The target is 4a-hydroxytetrahydrobiopterin dehydratase from Chloroflexota. Its binding site combines an exposed β-strand edge, a neighbouring helix and an acidic loop, and the binder is a 94-residue miniprotein. All structures and outcomes here are computed rather than measured, so real binding may differ.

Target sequence: MEELANQKCVACDRGAPKADDGLIHQFLQTSDDWDLVKEDDIPKLMRIYKFNNFKSALEFSNLIGDMAEEEGHHPLIITEWGKVTIKWWTHKIKNLHLNDLIAAAKTENLYINVSQ

Starting binder: NKLSFDYEEDDDGRIYLKIEKGDNVVYGELEPDPEKDNMYNARLRKFRRKDGDDDDDDFVYEEEEQLILPDFPDLDKLIAKVVRKAKRYFDIDQ

Structure prediction before any mutation:
Amino acid sequence: MEELANQKCVACDRGAPKADDGLIHQFLQTSDDWDLVKEDDIPKLMRIYKFNNFKSALEFSNLIGDMAEEEGHHPLIITEWGKVTIKWWTHKIKNLHLNDLIAAAKTENLYINVSQ
Amino acid sequence: NKLSFDYEEDDDGRIYLKIEKGDNVVYGELEPDPEKDNMYNARLRKFRRKDGDDDDDDFVYEEEEQLILPDFPDLDKLIAKVVRKAKRYFDIDQ
Repeated sequence: MEELANQKCVACDRGAPKADDGLIHQFLQTSDDWDLVKEDDIPKLMRIYKFNNFKSALEFSNLIGDMAEEEGHHPLIITEWGKVTIKWWTHKIKNLHLNDLIAAAKTENLYINVSQ
Repeated sequence: NKLSFDYEEDDDGRIYLKIEKGDNVVYGELEPDPEKDNMYNARLRKFRRKDGDDDDDDFVYEEEEQLILPDFPDLDKLIAKVVRKAKRYFDIDQ
């Protein structure tokens, strides 16, 4: 959803509500390369990005890191030769928060911009 | 080294999927959600055949992924989606 990428992440505490299920499902319907995965009963938004070498993968990872610092919300980034795995979830609630959808959408826009 | 897959559905609507390419084997168990229509909870488990022998018990368990798959009323589309995700997650298509 392009409107998600224009939103700003907000402060989140342990009492924050989980992301709306309808919004999660809508995001997944419009973003085929993103997946809802479950690890240790914690739902996470995940995407794998492929690259031709380690340098490009690391450069993309740093772009995500810069965005995460700006938003105050941080993902798991796994950088390998030719591959970056990104996982968004909110640790304090052990679940998905609206911030995770916002961040996933911003991650996607960063990728689109560097692949043009 | 062509990728092949097969699946079967049991009486409860659970789907058992097997994906093969070379020495890589992925078993998928797709369970329909008991409350939400057309939603599946999938567990994908990757094994690798150790010595290339095609009928022995030398499989090495390598990794697992669990997926939540909402809104899949069409079984063929569900299976195609899961096969596509397995190829990407486990690098079995290079």

In the starting model, binder Q66 and I68 pair through their backbones with target K38 and L36, while binder P70 rests against target H25 and L28. From the binder's helix, K81, R84 and K85 form salt bridges with target D32 or D35. Each variant is compared with the baseline, the best design so far.

What happens with K36V, in a binder loop?

Prediction: The mutation is neutral, and the baseline stays. Valine cannot keep lysine's salt bridge to target D21 and only grazes it. Binder N38 and M39 meanwhile engage target H25, so the bridge may be dispensable or its loss offset.

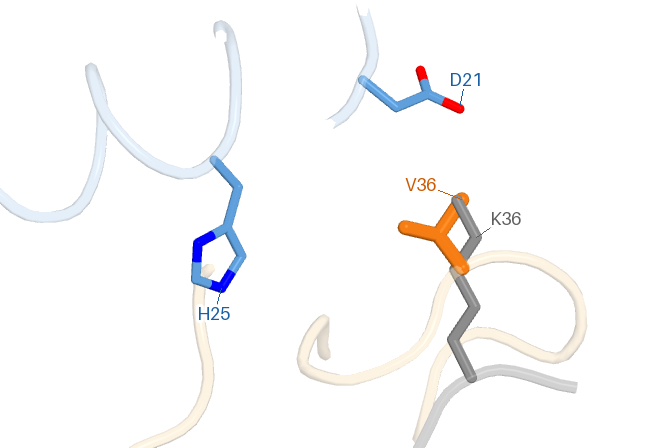
K36V beside target D21 and H25, with the old side chain gray, the new one orange and target residues blue. Here and below, any dashes link polar atoms that lie close in one sampled model; the text goes by what most predictions agree on, which may be fewer bonds.

What about K36T together with L67K, on the binder's pairing strand?

Prediction: This variant underperforms in silico and cannot be placed reliably on the target. Threonine removes the charge that paired with target D21, while lysine replaces a leucine lying loosely beside target D35, L36 and V37. The tolerance for K36V casts suspicion on L67K, but neither mutation is tested alone.

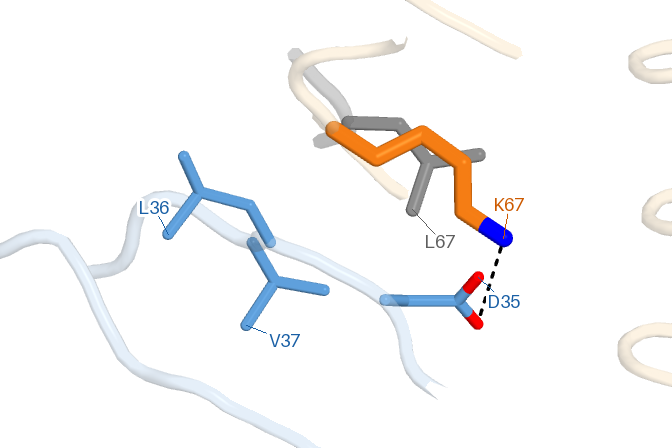
L67K with target D35, L36 and V37.

Does lengthening an acidic loop residue, D71E, matter?

Prediction: It is harmless, but is not kept. The hydrogen bond to target Q29 disappears, while binder M39 settles against target I24 and H25. That bond appears to be replaceable.

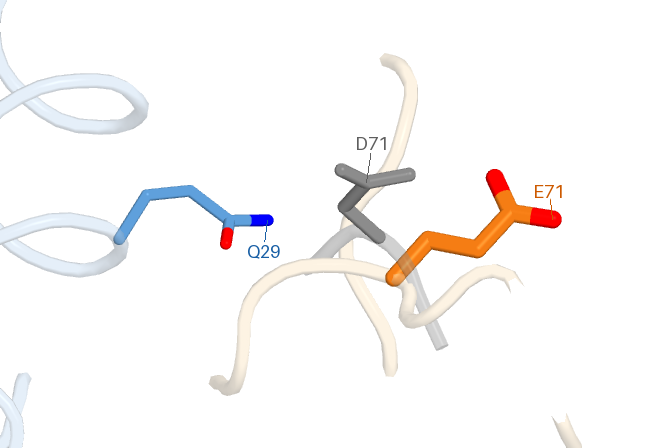
D71E next to target Q29.

How does the binder fare with I68V in its strand and Y89Q in its helix?

Prediction: The pair is neutral. Valine preserves the backbone bond to target L36 and also touches target K38. Glutamine gives up tyrosine's hydrogen bond to target D35 and most of its contact with target M46 and I48, suggesting that the ring is not essential.

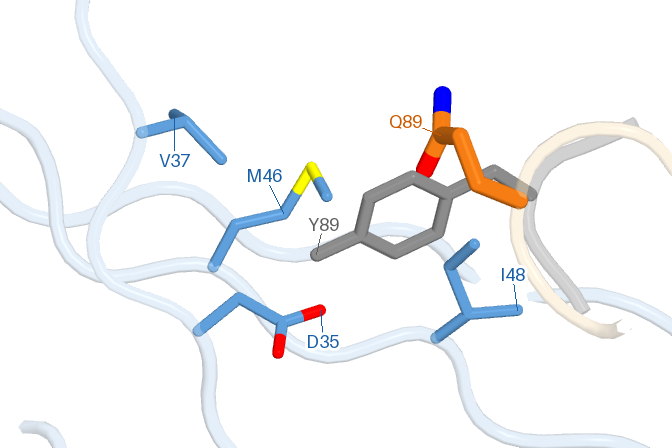
Y89Q with target D35, V37, M46 and I48.

What if the pairing strand takes Q66L and P70G?

Prediction: The result is a poorer predicted binder, with no dependable placement. Glutamine lay against target K38, and proline against target H25 and L28. Leucine removes a polar group, and glycine removes a ring and loosens the backbone; either could be responsible.

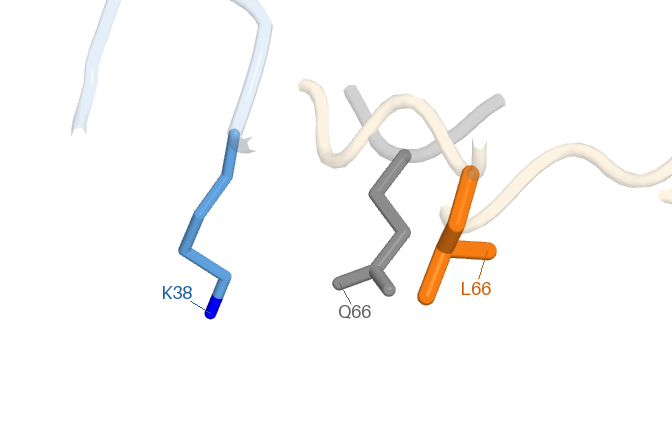
Q66L near target K38, with the variant laid onto the earlier design's pose.

And P70H by itself?

Prediction: This mutation is harmful, leaving the binding position uncertain. Histidine is larger and more polar than proline and lacks its backbone constraint, so it may fit poorly against target H25 and L28.

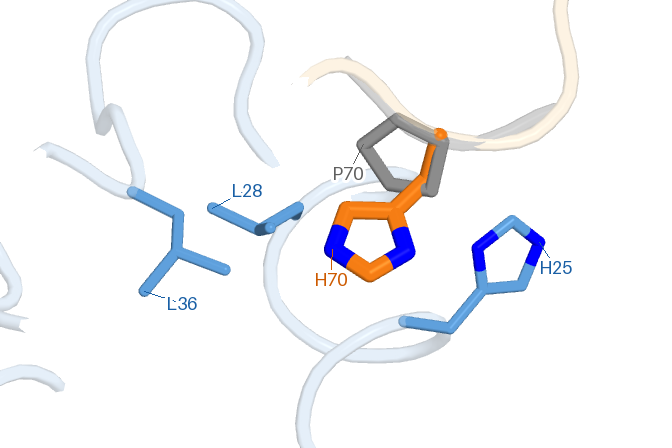
P70H with target H25, L28 and L36.

What does Q66I do alone?

Prediction: It is deleterious, and the model settles on no convincing complex. Isoleucine could in principle keep the backbone bond to target K38, so the side chain seems to matter too. Flexible, polar glutamine may be a more suitable neighbour for that lysine.

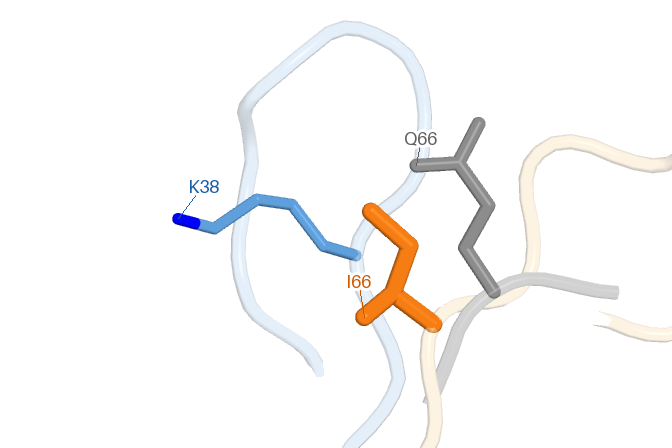
Q66I beside target K38.

How about E65D in the strand with Y89F in the helix?

Prediction: Together they are neutral. Aspartate withdraws a negative charge from near target E39, while phenylalanine lacks the hydroxyl for bonding to target D35 and makes no lasting contact. Reduced repulsion might balance lost packing, or both might matter little.

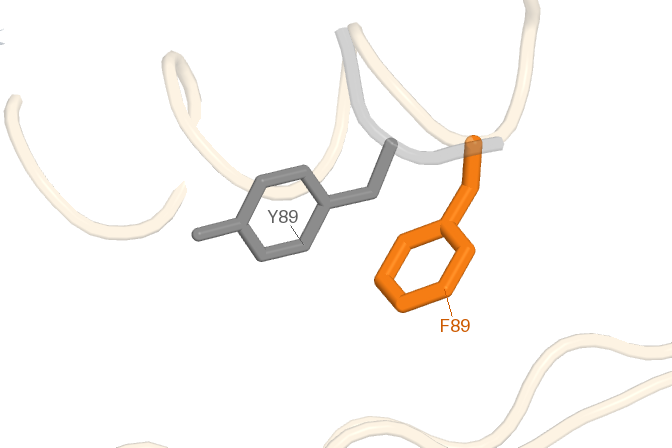
Y89F, with the old binder laid onto the new pose and no target residue close enough to draw.

What follows from D91S, in the loop after the binder's helix?

Prediction: The change is harmless, and the starting design remains the baseline. Salt bridges to target K50 and K83 both vanish. Such pairs compete with hydration, which may explain why they seem to contribute little.

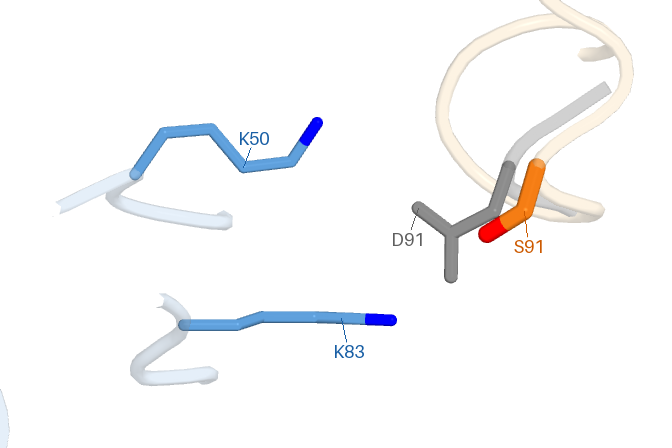
D91S with target K50 and K83.

What happens when Q66I is combined with P70K?

Prediction: The combination underperforms in silico and has no trustworthy docked arrangement. It alters the residues facing both target K38 and the target helix. Q66I is already harmful alone, so lysine's share is unclear.

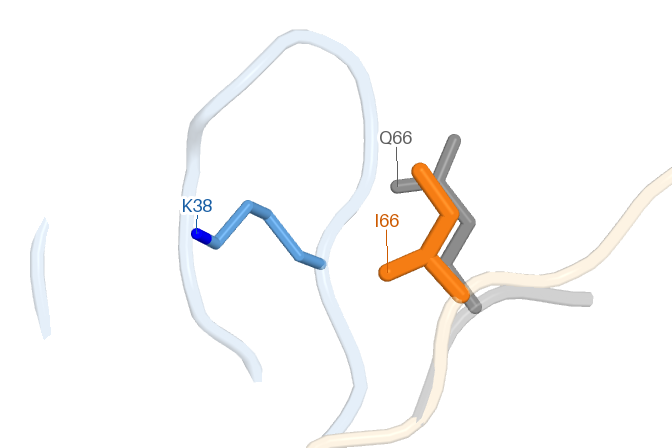
Q66I in the double variant, near target K38.

How does a small polar residue do, as in P70N?

Prediction: It is strongly deleterious, and the binder's position becomes unreliable. Asparagine is smaller than histidine, so bulk alone is an unlikely explanation. Proline's rigidity and nonpolar contact with target H25 and L28 probably both count.

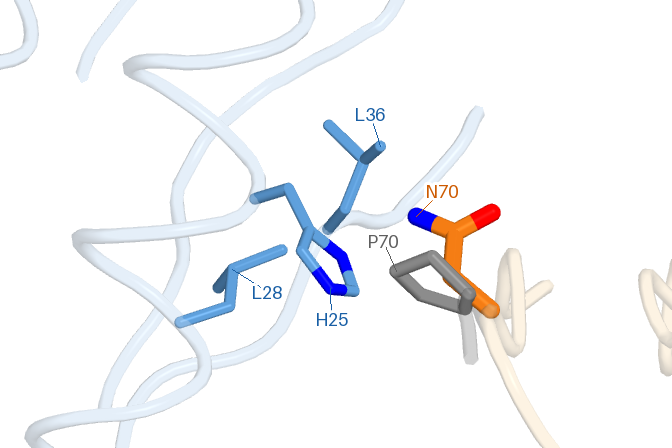
P70N with target H25, L28 and L36.

What about M39F, on another binder strand?

Prediction: This variant outperforms the starting design in silico and becomes the baseline. Methionine only brushed target H25, whereas phenylalanine lies against target D21, I24 and H25. Its broad, rigid ring plausibly covers this helix face better. Binder N38 also gains a backbone hydrogen bond to target H25, although binder D71 loses its hydrogen bond and D91 its salt bridges.

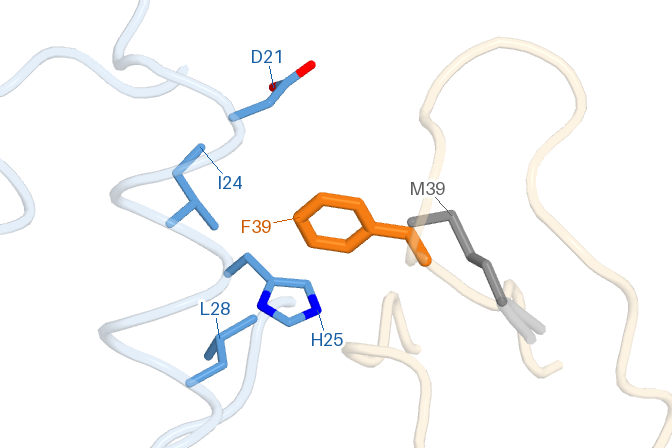
M39F with target D21, I24, H25 and L28.

With F39 in place, what does P70K do?

Prediction: It gives a far poorer predicted binder, with no credible placement. Proline was nestled against target H25, L28 and Q29, and a long, charged chain seems a poor substitute even with the phenylalanine present.

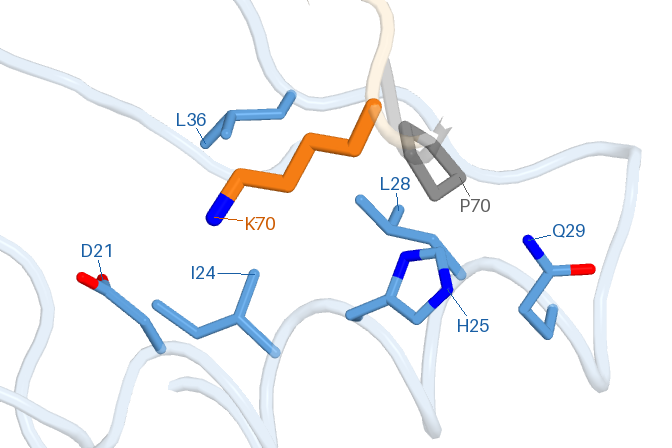
P70K with target D21, I24, H25, L28, Q29 and L36.

Does the loop mutation N38S make a difference?

Prediction: It is neutral, so N38 stays. Serine makes the same hydrogen bond to target H25, as is reasonable for a contact involving the backbone.

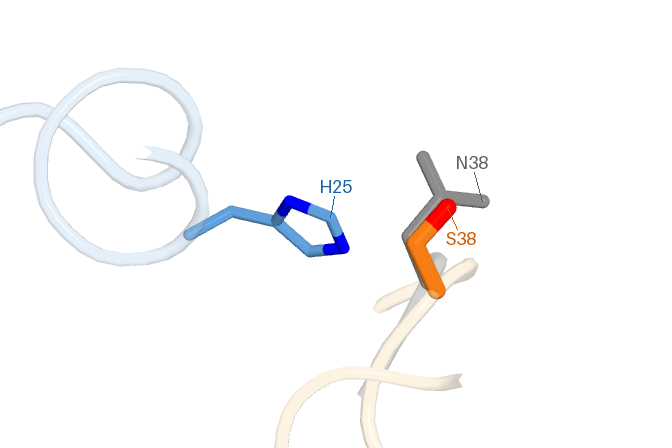
N38S beside target H25.

What if the pairing strand carries Q66R and I68M?

Prediction: The pair is very harmful. Methionine retains the backbone bond and packing with target L36, but arginine loses the backbone bond to target K38. Repulsion between the positive side chains may loosen the pairing, though neither mutation is isolated.

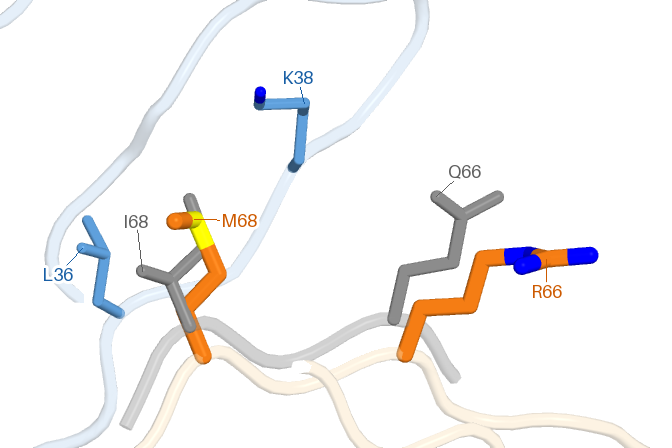
I68M and Q66R with target L36 and K38.

How do K36R in the loop and Y89N in the helix fare together?

Prediction: They are strongly beneficial, and both enter the baseline. Arginine keeps the contact with target D21 without lysine's close approach to the like-charged target K18. Asparagine keeps a hydrogen bond to target D35 while shedding tyrosine's packing on target D35, M46 and I48. Binder E65 and L67 now touch target V37 and D35 respectively, although E65 also nears that aspartate's negative charge. Less repulsion from target K18 and a more closely seated strand may explain the gain, but the credit cannot be divided.

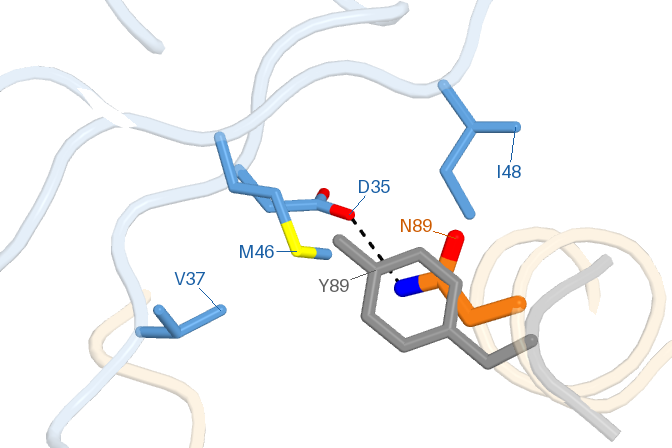
Y89N with target D35, V37, M46 and I48.

What comes of the neighbouring mutations N38L and F39Y?

Prediction: This variant underperforms by a wide margin in silico. Leucine loses the backbone bond to target H25, and tyrosine touches that histidine but no longer packs against target D21 or I24. The added hydroxyl may displace the ring, or leucine may reshape the loop.

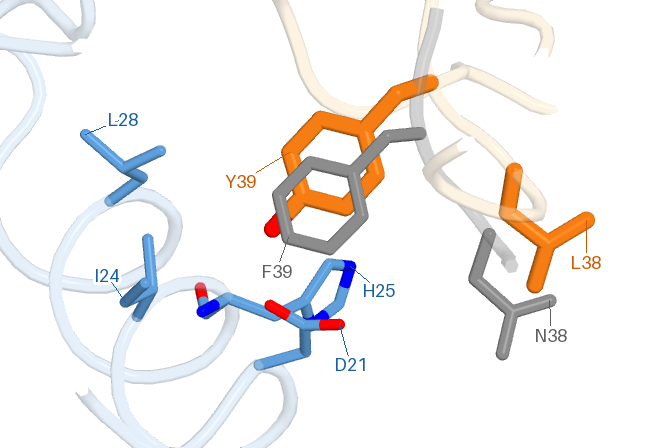
F39Y and N38L with target D21, I24, H25 and L28.

The best design overall carries K36R, M39F and Y89N. It is a far better predicted binder than the start, with a confidently modelled interface.

Final binder: NKLSFDYEEDDDGRIYLKIEKGDNVVYGELEPDPERDNFYNARLRKFRRKDGDDDDDDFVYEEEEQLILPDFPDLDKLIAKVVRKAKRNFDIDQ

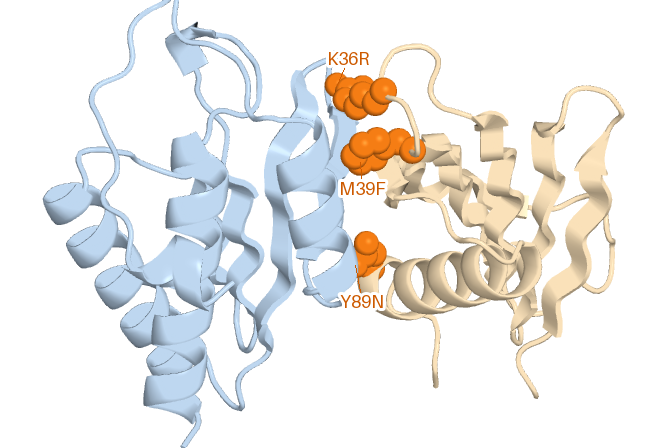
The final complex, with the target pale blue, the binder pale orange and side chains that differ from the start as orange spheres.

What, then, does this target want? Along its strand edge, the predictions favor backbone pairing from binder positions 66 and 68, with glutamine at 66 and a nonpolar residue such as isoleucine at 68. Against its helix, they favor phenylalanine at binder position 39, proline at 70, and asparagine or serine at 38. The target's acidic D32, D33 and D35 are met by binder K81, R84, K85 and R88, although no variant tests those residues. Binder R36 and N89 are favored as a pair, while the contacts of binder D71 and D91 appear dispensable.

The predictions argue against replacing binder P70 or putting isoleucine at 66. Leucine or arginine at 66, lysine at 67, and N38L with F39Y also look best avoided, with the caution that each appears only in a double variant.